Scientist: How does an antibody grip a surface that mixes greasy and charged side chains? This site, on a thioredoxin family protein from Bacteroidota, sets a helix with both kinds beside an acidic loop.

The target is: MNWLELNSESELSEIEKISFAHPVVVFKHSTRCPVSVFAKKTFEREWKMPQDEFPVYLLDLLSFRSVSNAVAEKFNVIHQSPQLIVLQNGKVIYAESHEAISANDAAKAASATVS

The starting antibody is: VH: QVQLTESGPGLVAPSQSLSITCTVSGFSLTEYAVHWVRQPPGKGLEWLVVILASGNTRYNSALKSRLSISKDNSKSQVFLKMNSLQTDDTAMYYCARLFLDSYWGQGTTLTVSS VL: DIELTQSPATLSVTPGDSVSLSCRASQSINHALHWYQQKSHESPRLLIKYADTRESGIPSRFSGSGSGTDFTLSINSVETEDFGMYFCQQIKSRTRTFGGGTKLEIK

Colleague: It has to cover the nonpolar parts while giving polar groups partners. Numbering each chain sequentially, VL meets the target helix at E14, K17, I18, F20 and A21, while VH mainly meets the loop around target D52. All structures and outcomes here are computed, not measured. Each round is compared with the reference, the best design so far.

Scientist: The first round is VH A53Q + VH L100R + VL R96M. A53 has a backbone hydrogen bond with target D52, L100 rests against target I18, and R96 grazes target H22. What happens?

Colleague: Predicted affinity decreases sharply, and no reliable pose emerges. Putting a charge against nonpolar I18 may be costly, but the three mutations cannot be separated.

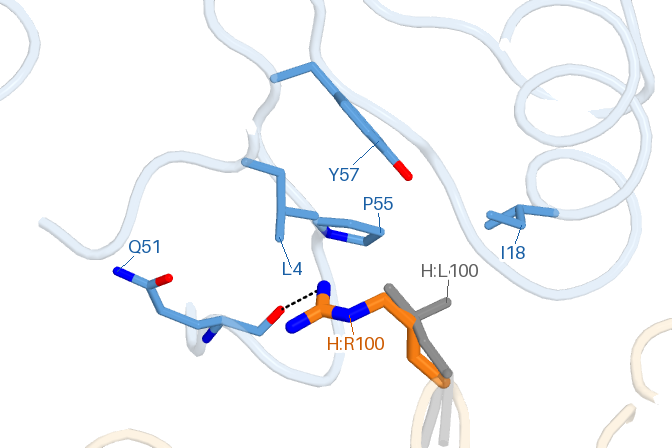
VH L100R near target I18, Q51 and P55, with the old side chain gray, the new one orange and target residues blue. These views use one predicted model apiece and draw its polar contacts as dashes; only those that persist from model to model count as bonds in the text.

Scientist: What about VH E31Q + VL R94S? E31 hydrogen-bonds to target D52, backbone to backbone, and R94 forms a salt bridge with target E53.

Colleague: Predicted affinity is essentially unchanged, so the reference stays. Q31 only brushes the target and S94 loses touch, while VL N30 gains a hydrogen bond to the target F20 backbone. The salt bridge may be dispensable, or its loss offset.

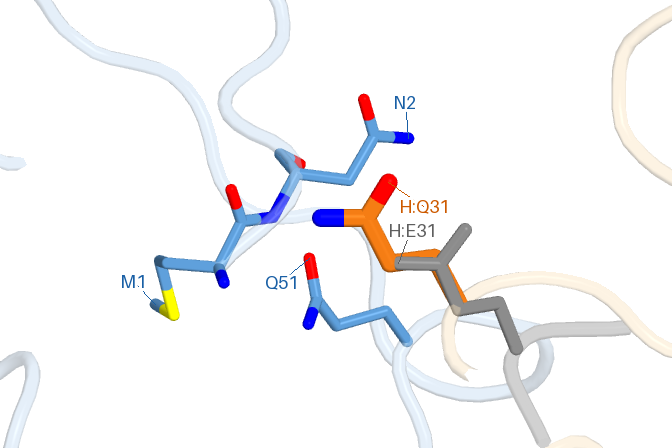
VH E31Q near target M1, N2 and Q51.

Scientist: Next is VL A32I + VL T53Y. A32 sits against target A21, and T53 just reaches target K17.

Colleague: The pair is expected to reduce affinity and is dropped. The pose is too uncertain to interpret, though either larger side chain might crowd the helix.

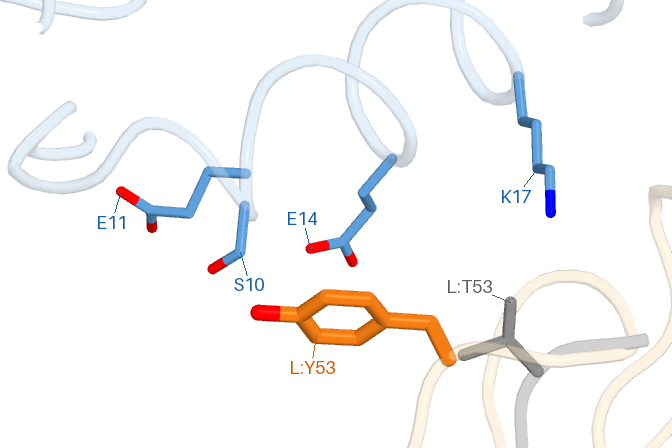
VL T53Y near target E14 and K17.

Scientist: And VH A33H + VH S54I + VL I91L? A33 lies against target D52 and hydrogen-bonds to it through the backbone. S54 has no lasting contact, and I91 meets target A21.

Colleague: That ranks far worse, with no dependable pose. Histidine may be too bulky so close to D52, although the other mutations could be responsible.

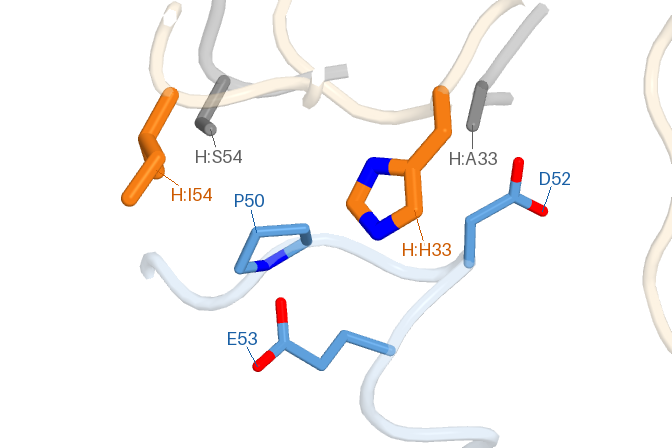
VH A33H + VH S54I near target P50, D52 and E53.

Scientist: Consider VL H31V + VL D52E. H31 skims target F20, and the antibody's D52 pairs with target K17.

Colleague: It ranks about level and is not kept. V31 makes only light contact, while E52 lies along K17 and preserves the salt bridge. Either acid seems able to reach this flexible lysine.

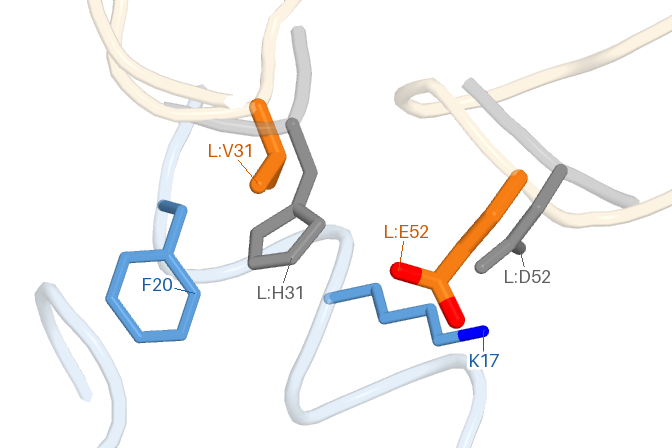
VL D52E + VL H31V near target K17 and F20.

Scientist: How does VH F99L + VL H31W fare? F99 touches target H22, D52 and P55, while H31 is at the edge of target F20.

Colleague: It is predicted to bind worse. Without a trustworthy pose, the contacts cannot tell us which mutation matters. The starting design remains the reference.

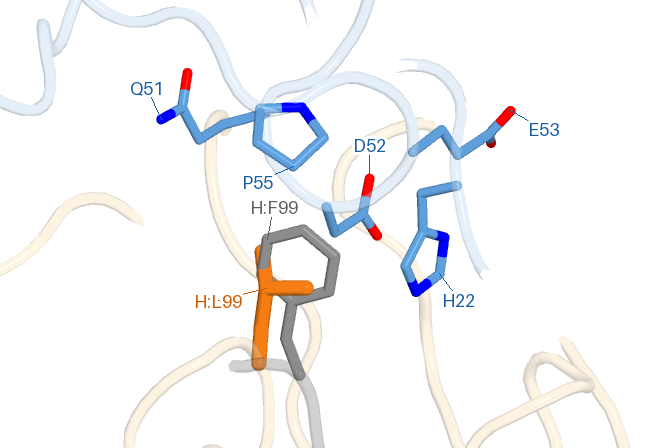
VH F99L near target H22, D52 and P55.

Scientist: What does VL T53I do alone, given that the threonine only grazes target K17?

Colleague: Predicted affinity increases, making this the reference. I53 lies against target E14 and K17, probably covering the hydrocarbon stems of these charged residues. VL Y50 gains a hydrogen bond to target H22, and VH E31 and Y32 engage target Q51. The gain comes despite losing the VL K49 salt bridge to E14 and Y50's contact with K17.

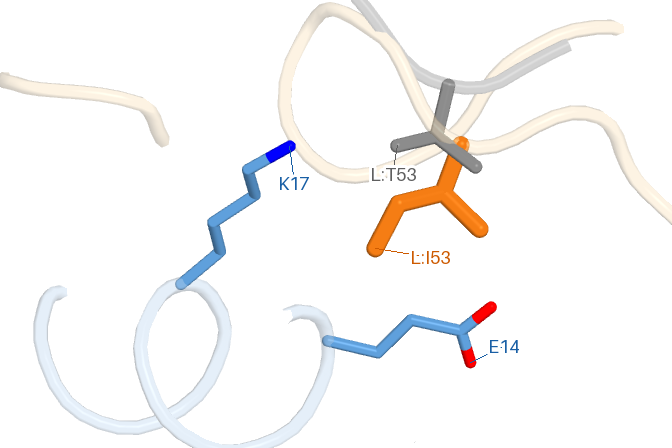
VL T53I near target E14 and K17.

Scientist: Now VH F99S + VL N30Y + VL K92R. F99 spans target H22, Q51, D52 and P55. N30 touches target F20, and K92 hydrogen-bonds to that residue's backbone.

Colleague: This ranks better, and all three carry forward. S99 contacts just D52, Y30 lies against F20, and R92 keeps the backbone bond while adding one to target N89. Arginine's branched tip can bridge acceptors, tyrosine suits an aromatic neighbor, and serine may suit the acidic loop. Any of these could contribute.

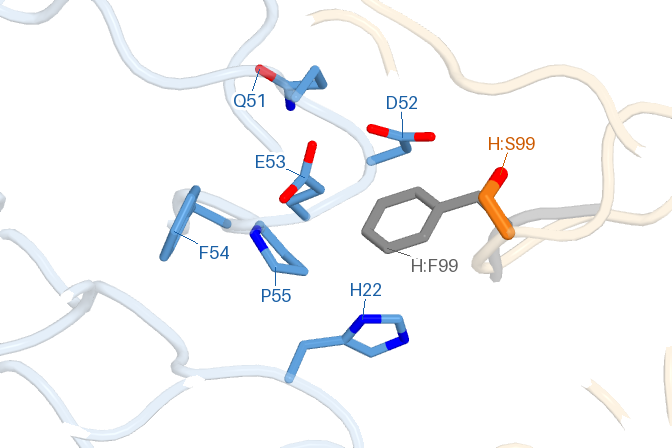
VH F99S near target H22, Q51, D52 and P55.

Scientist: Then comes VL Y50I + VL R94V. Y50 covers target I18, A21 and H22, hydrogen-bonding to the last. R94 pairs with target E53 and touches target V114.

Colleague: The design is predicted to bind much worse, and its pose is unresolved. Since R94 was replaced earlier without a net penalty, I suspect the loss of Y50's broad ring.

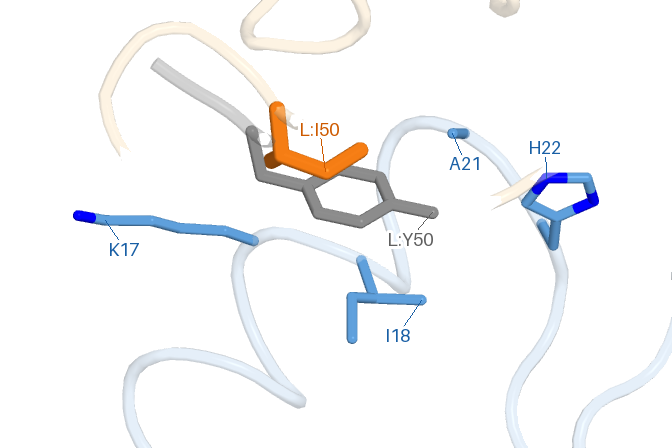
VL Y50I near target I18, A21 and H22.

Scientist: What of VL A32V + VL R96Y? A32 now only brushes target F20 and A21, and R96 skims target H22.

Colleague: These are expected to enhance affinity and enter the reference. V32 settles against F20, while Y96 has no persistent contact. The VL K49 salt bridge to target E14 returns, though VL Y50 loses target A21 and its H22 bond, and VH L100 leaves target I18. Valine may fill a small gap, but removing the arginine could also matter.

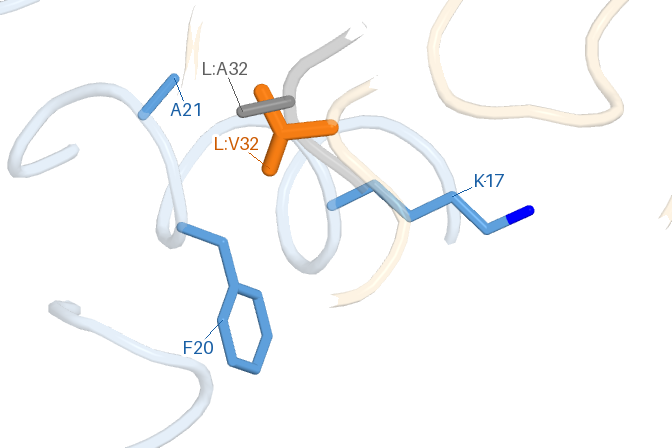
VL A32V near target K17, F20 and A21.

Scientist: Take VH S99Y + VH L100S + VL Y50F. Here S99 hydrogen-bonds to target D52, L100 touches target D52 and P55, and Y50 covers target K17 and I18.

Colleague: Predicted affinity decreases greatly. Y99 touches P55 but lacks the D52 bond, and S100 falls out of contact. F50 keeps the same helix contacts, so the VH mutations seem the likelier cause.

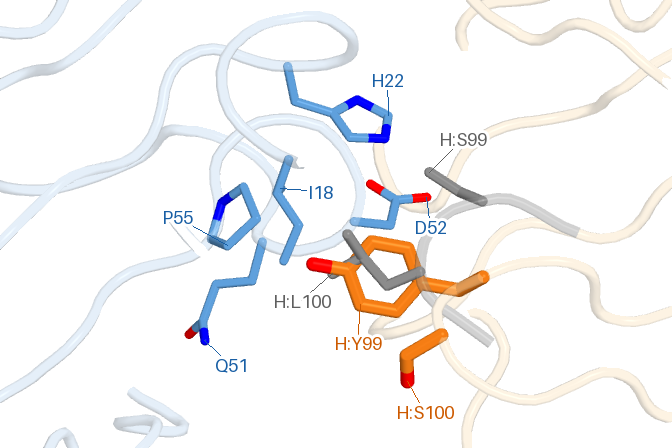
VH S99Y + VH L100S near target H22, D52 and P55.

Scientist: And VH A33Y + VL V32T? A33 has its backbone bond to target D52, and V32 rests against target F20.

Colleague: That ranks lower. Y33 keeps the bond and contacts target D52 and E53, while T32 touches target F20 and A21. These added contacts do not explain the decline. Perhaps the ring crowds the loop, or threonine's hydroxyl is poorly suited to a nonpolar patch.

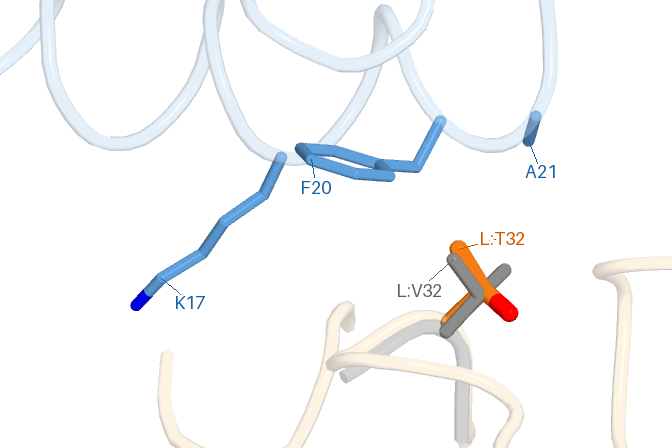
VL V32T near target K17, F20 and A21.

Scientist: Next, VH A53G + VH R58H. A53 now touches target P50, and R58 has no regular partner on the target.

Colleague: Predicted affinity holds about steady, and the reference stands. G53 only skims target P50 and E53, H58 stays clear, and VH E31 and Y32 pick up target Q51. The alanine's methyl group apparently offers little.

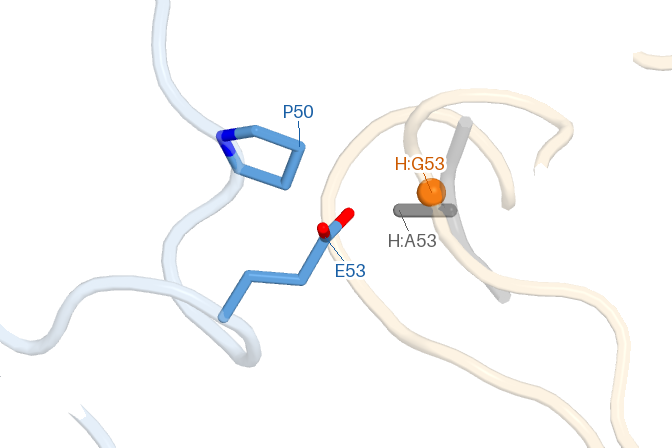
VH A53G near target P50 and E53.

Scientist: What about VL Y50W + VL I53V? Y50 lies over target K17 and I18, and I53 against target E14.

Colleague: It is predicted to bind about as well, and is not adopted. W50 spreads across target E14, K17, I18 and A21, while V53 retains only glancing contact. The larger ring may compensate for its smaller neighbor.

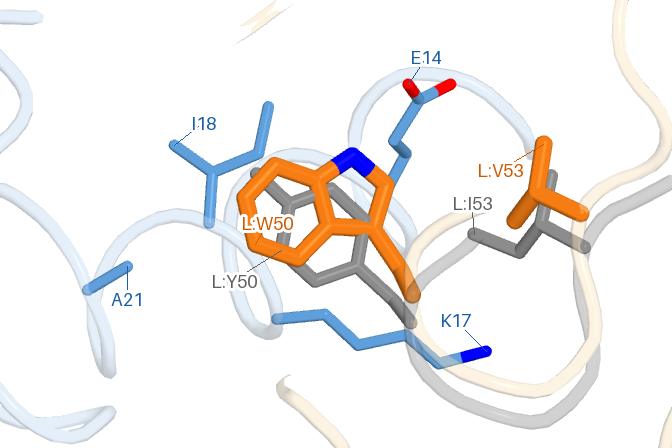
VL Y50W + VL I53V near target E14, K17, I18 and A21.

Scientist: How about VH L52Y + VH A53P + VL R92H? L52 touches target E53, A53 touches target P50, and R92 hydrogen-bonds to target N89 and the F20 backbone.

Colleague: This ranks much lower. Y52 still meets E53, and P53 meets target P50 and D52, but H92 makes neither hydrogen bond. Histidine's shorter reach is a plausible cause, though proline could also strain the VH loop.

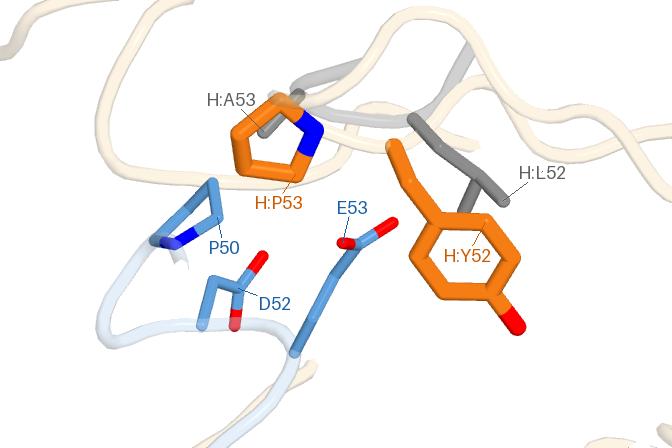
VH A53P + VH L52Y near target P50, D52 and E53.

Scientist: Now VH A53G + VH S54L + VL I91G. A53 contacts target P50, S54 grazes target E53, and I91 sits against target A21.

Colleague: It ranks higher and becomes the reference. L54 lies against target M49 and P50, while both glycines make only faint contact. VH E31 and Y32 also engage target Q51. Since A53G brought no gain in its earlier pairing, the likelier contributors are leucine covering that nonpolar patch and extra room at VL 91.

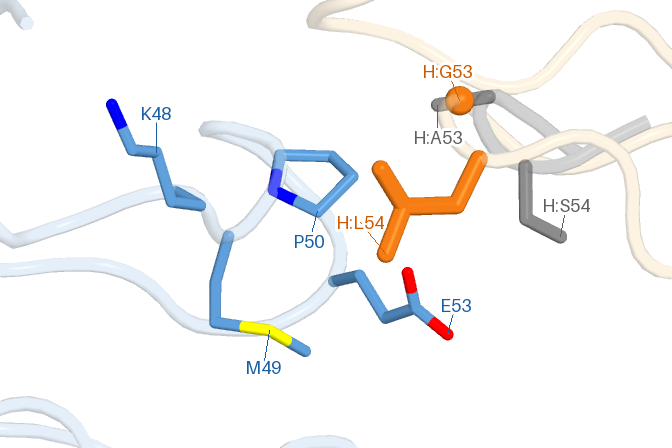
VH S54L + VH A53G near target M49, P50 and E53.

Scientist: And VL G91L + VL R92V? G91 just reaches target A21, while R92 bonds to target N89 and the F20 backbone.

Colleague: The pair is expected to reduce affinity substantially and is dropped. L91 still only grazes A21, V92 loses contact, and VL V32 leaves A21. New hydrogen bonds from VH G53 to target E53 and VH S99 to target H22 evidently do not compensate. As with histidine, losing arginine's bonds probably hurts, though leucine may share the blame.

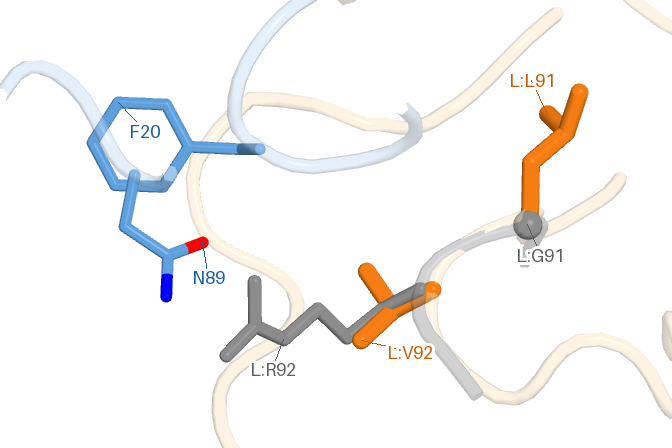
VL R92V + VL G91L near target F20 and N89.

Scientist: Which design comes out best overall?

Colleague: The one carrying VH A53G + S54L + F99S and VL N30Y + A32V + T53I + I91G + K92R + R96Y. It is predicted to bind far better than the start, with a confidently modelled interface.

Its sequence is: VH: QVQLTESGPGLVAPSQSLSITCTVSGFSLTEYAVHWVRQPPGKGLEWLVVILGLGNTRYNSALKSRLSISKDNSKSQVFLKMNSLQTDDTAMYYCARLSLDSYWGQGTTLTVSS VL: DIELTQSPATLSVTPGDSVSLSCRASQSIYHVLHWYQQKSHESPRLLIKYADIRESGIPSRFSGSGSGTDFTLSINSVETEDFGMYFCQQGRSRTYTFGGGTKLEIK

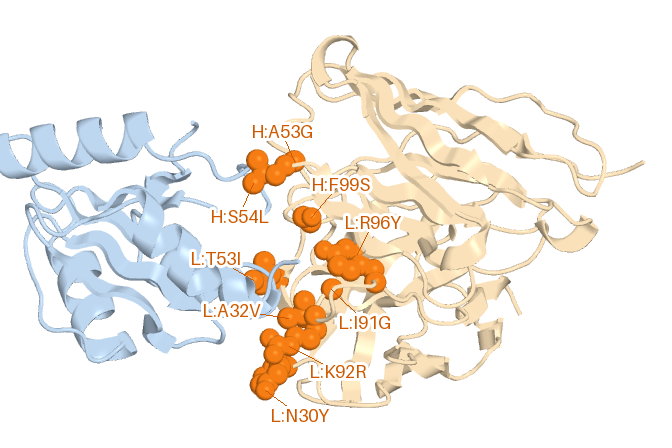
The final complex, with the target pale blue, the antibody pale orange and side chains that differ from the start as orange spheres.

Scientist: So what does this target want from a binder?

Colleague: Along the helix, the predictions favor nonpolar cover with charged partners alongside. That means VL Y30 and V32 against target F20, an aromatic at VL 50 over target K17 and I18, and VL I53 against target E14. VL K49 and an acid at VL 52 pair with target E14 and K17, while VL R92 bridges target N89 and the F20 backbone.

At the acidic loop, they favor backbone hydrogen bonds from VH 31 and 33 to target Q51 and D52, with a small polar residue at VH 99. Leucines at VH 54 and 100 cover target M49 and P50, and target H22 and P55, respectively.

They disfavor designs with rings at VH 33, polar replacements for VH L100, leucine at VL 91, a short side chain at VL 92 or no ring at VL 50. Only VL T53I appears alone, so the other preferences are inferences from combined mutations.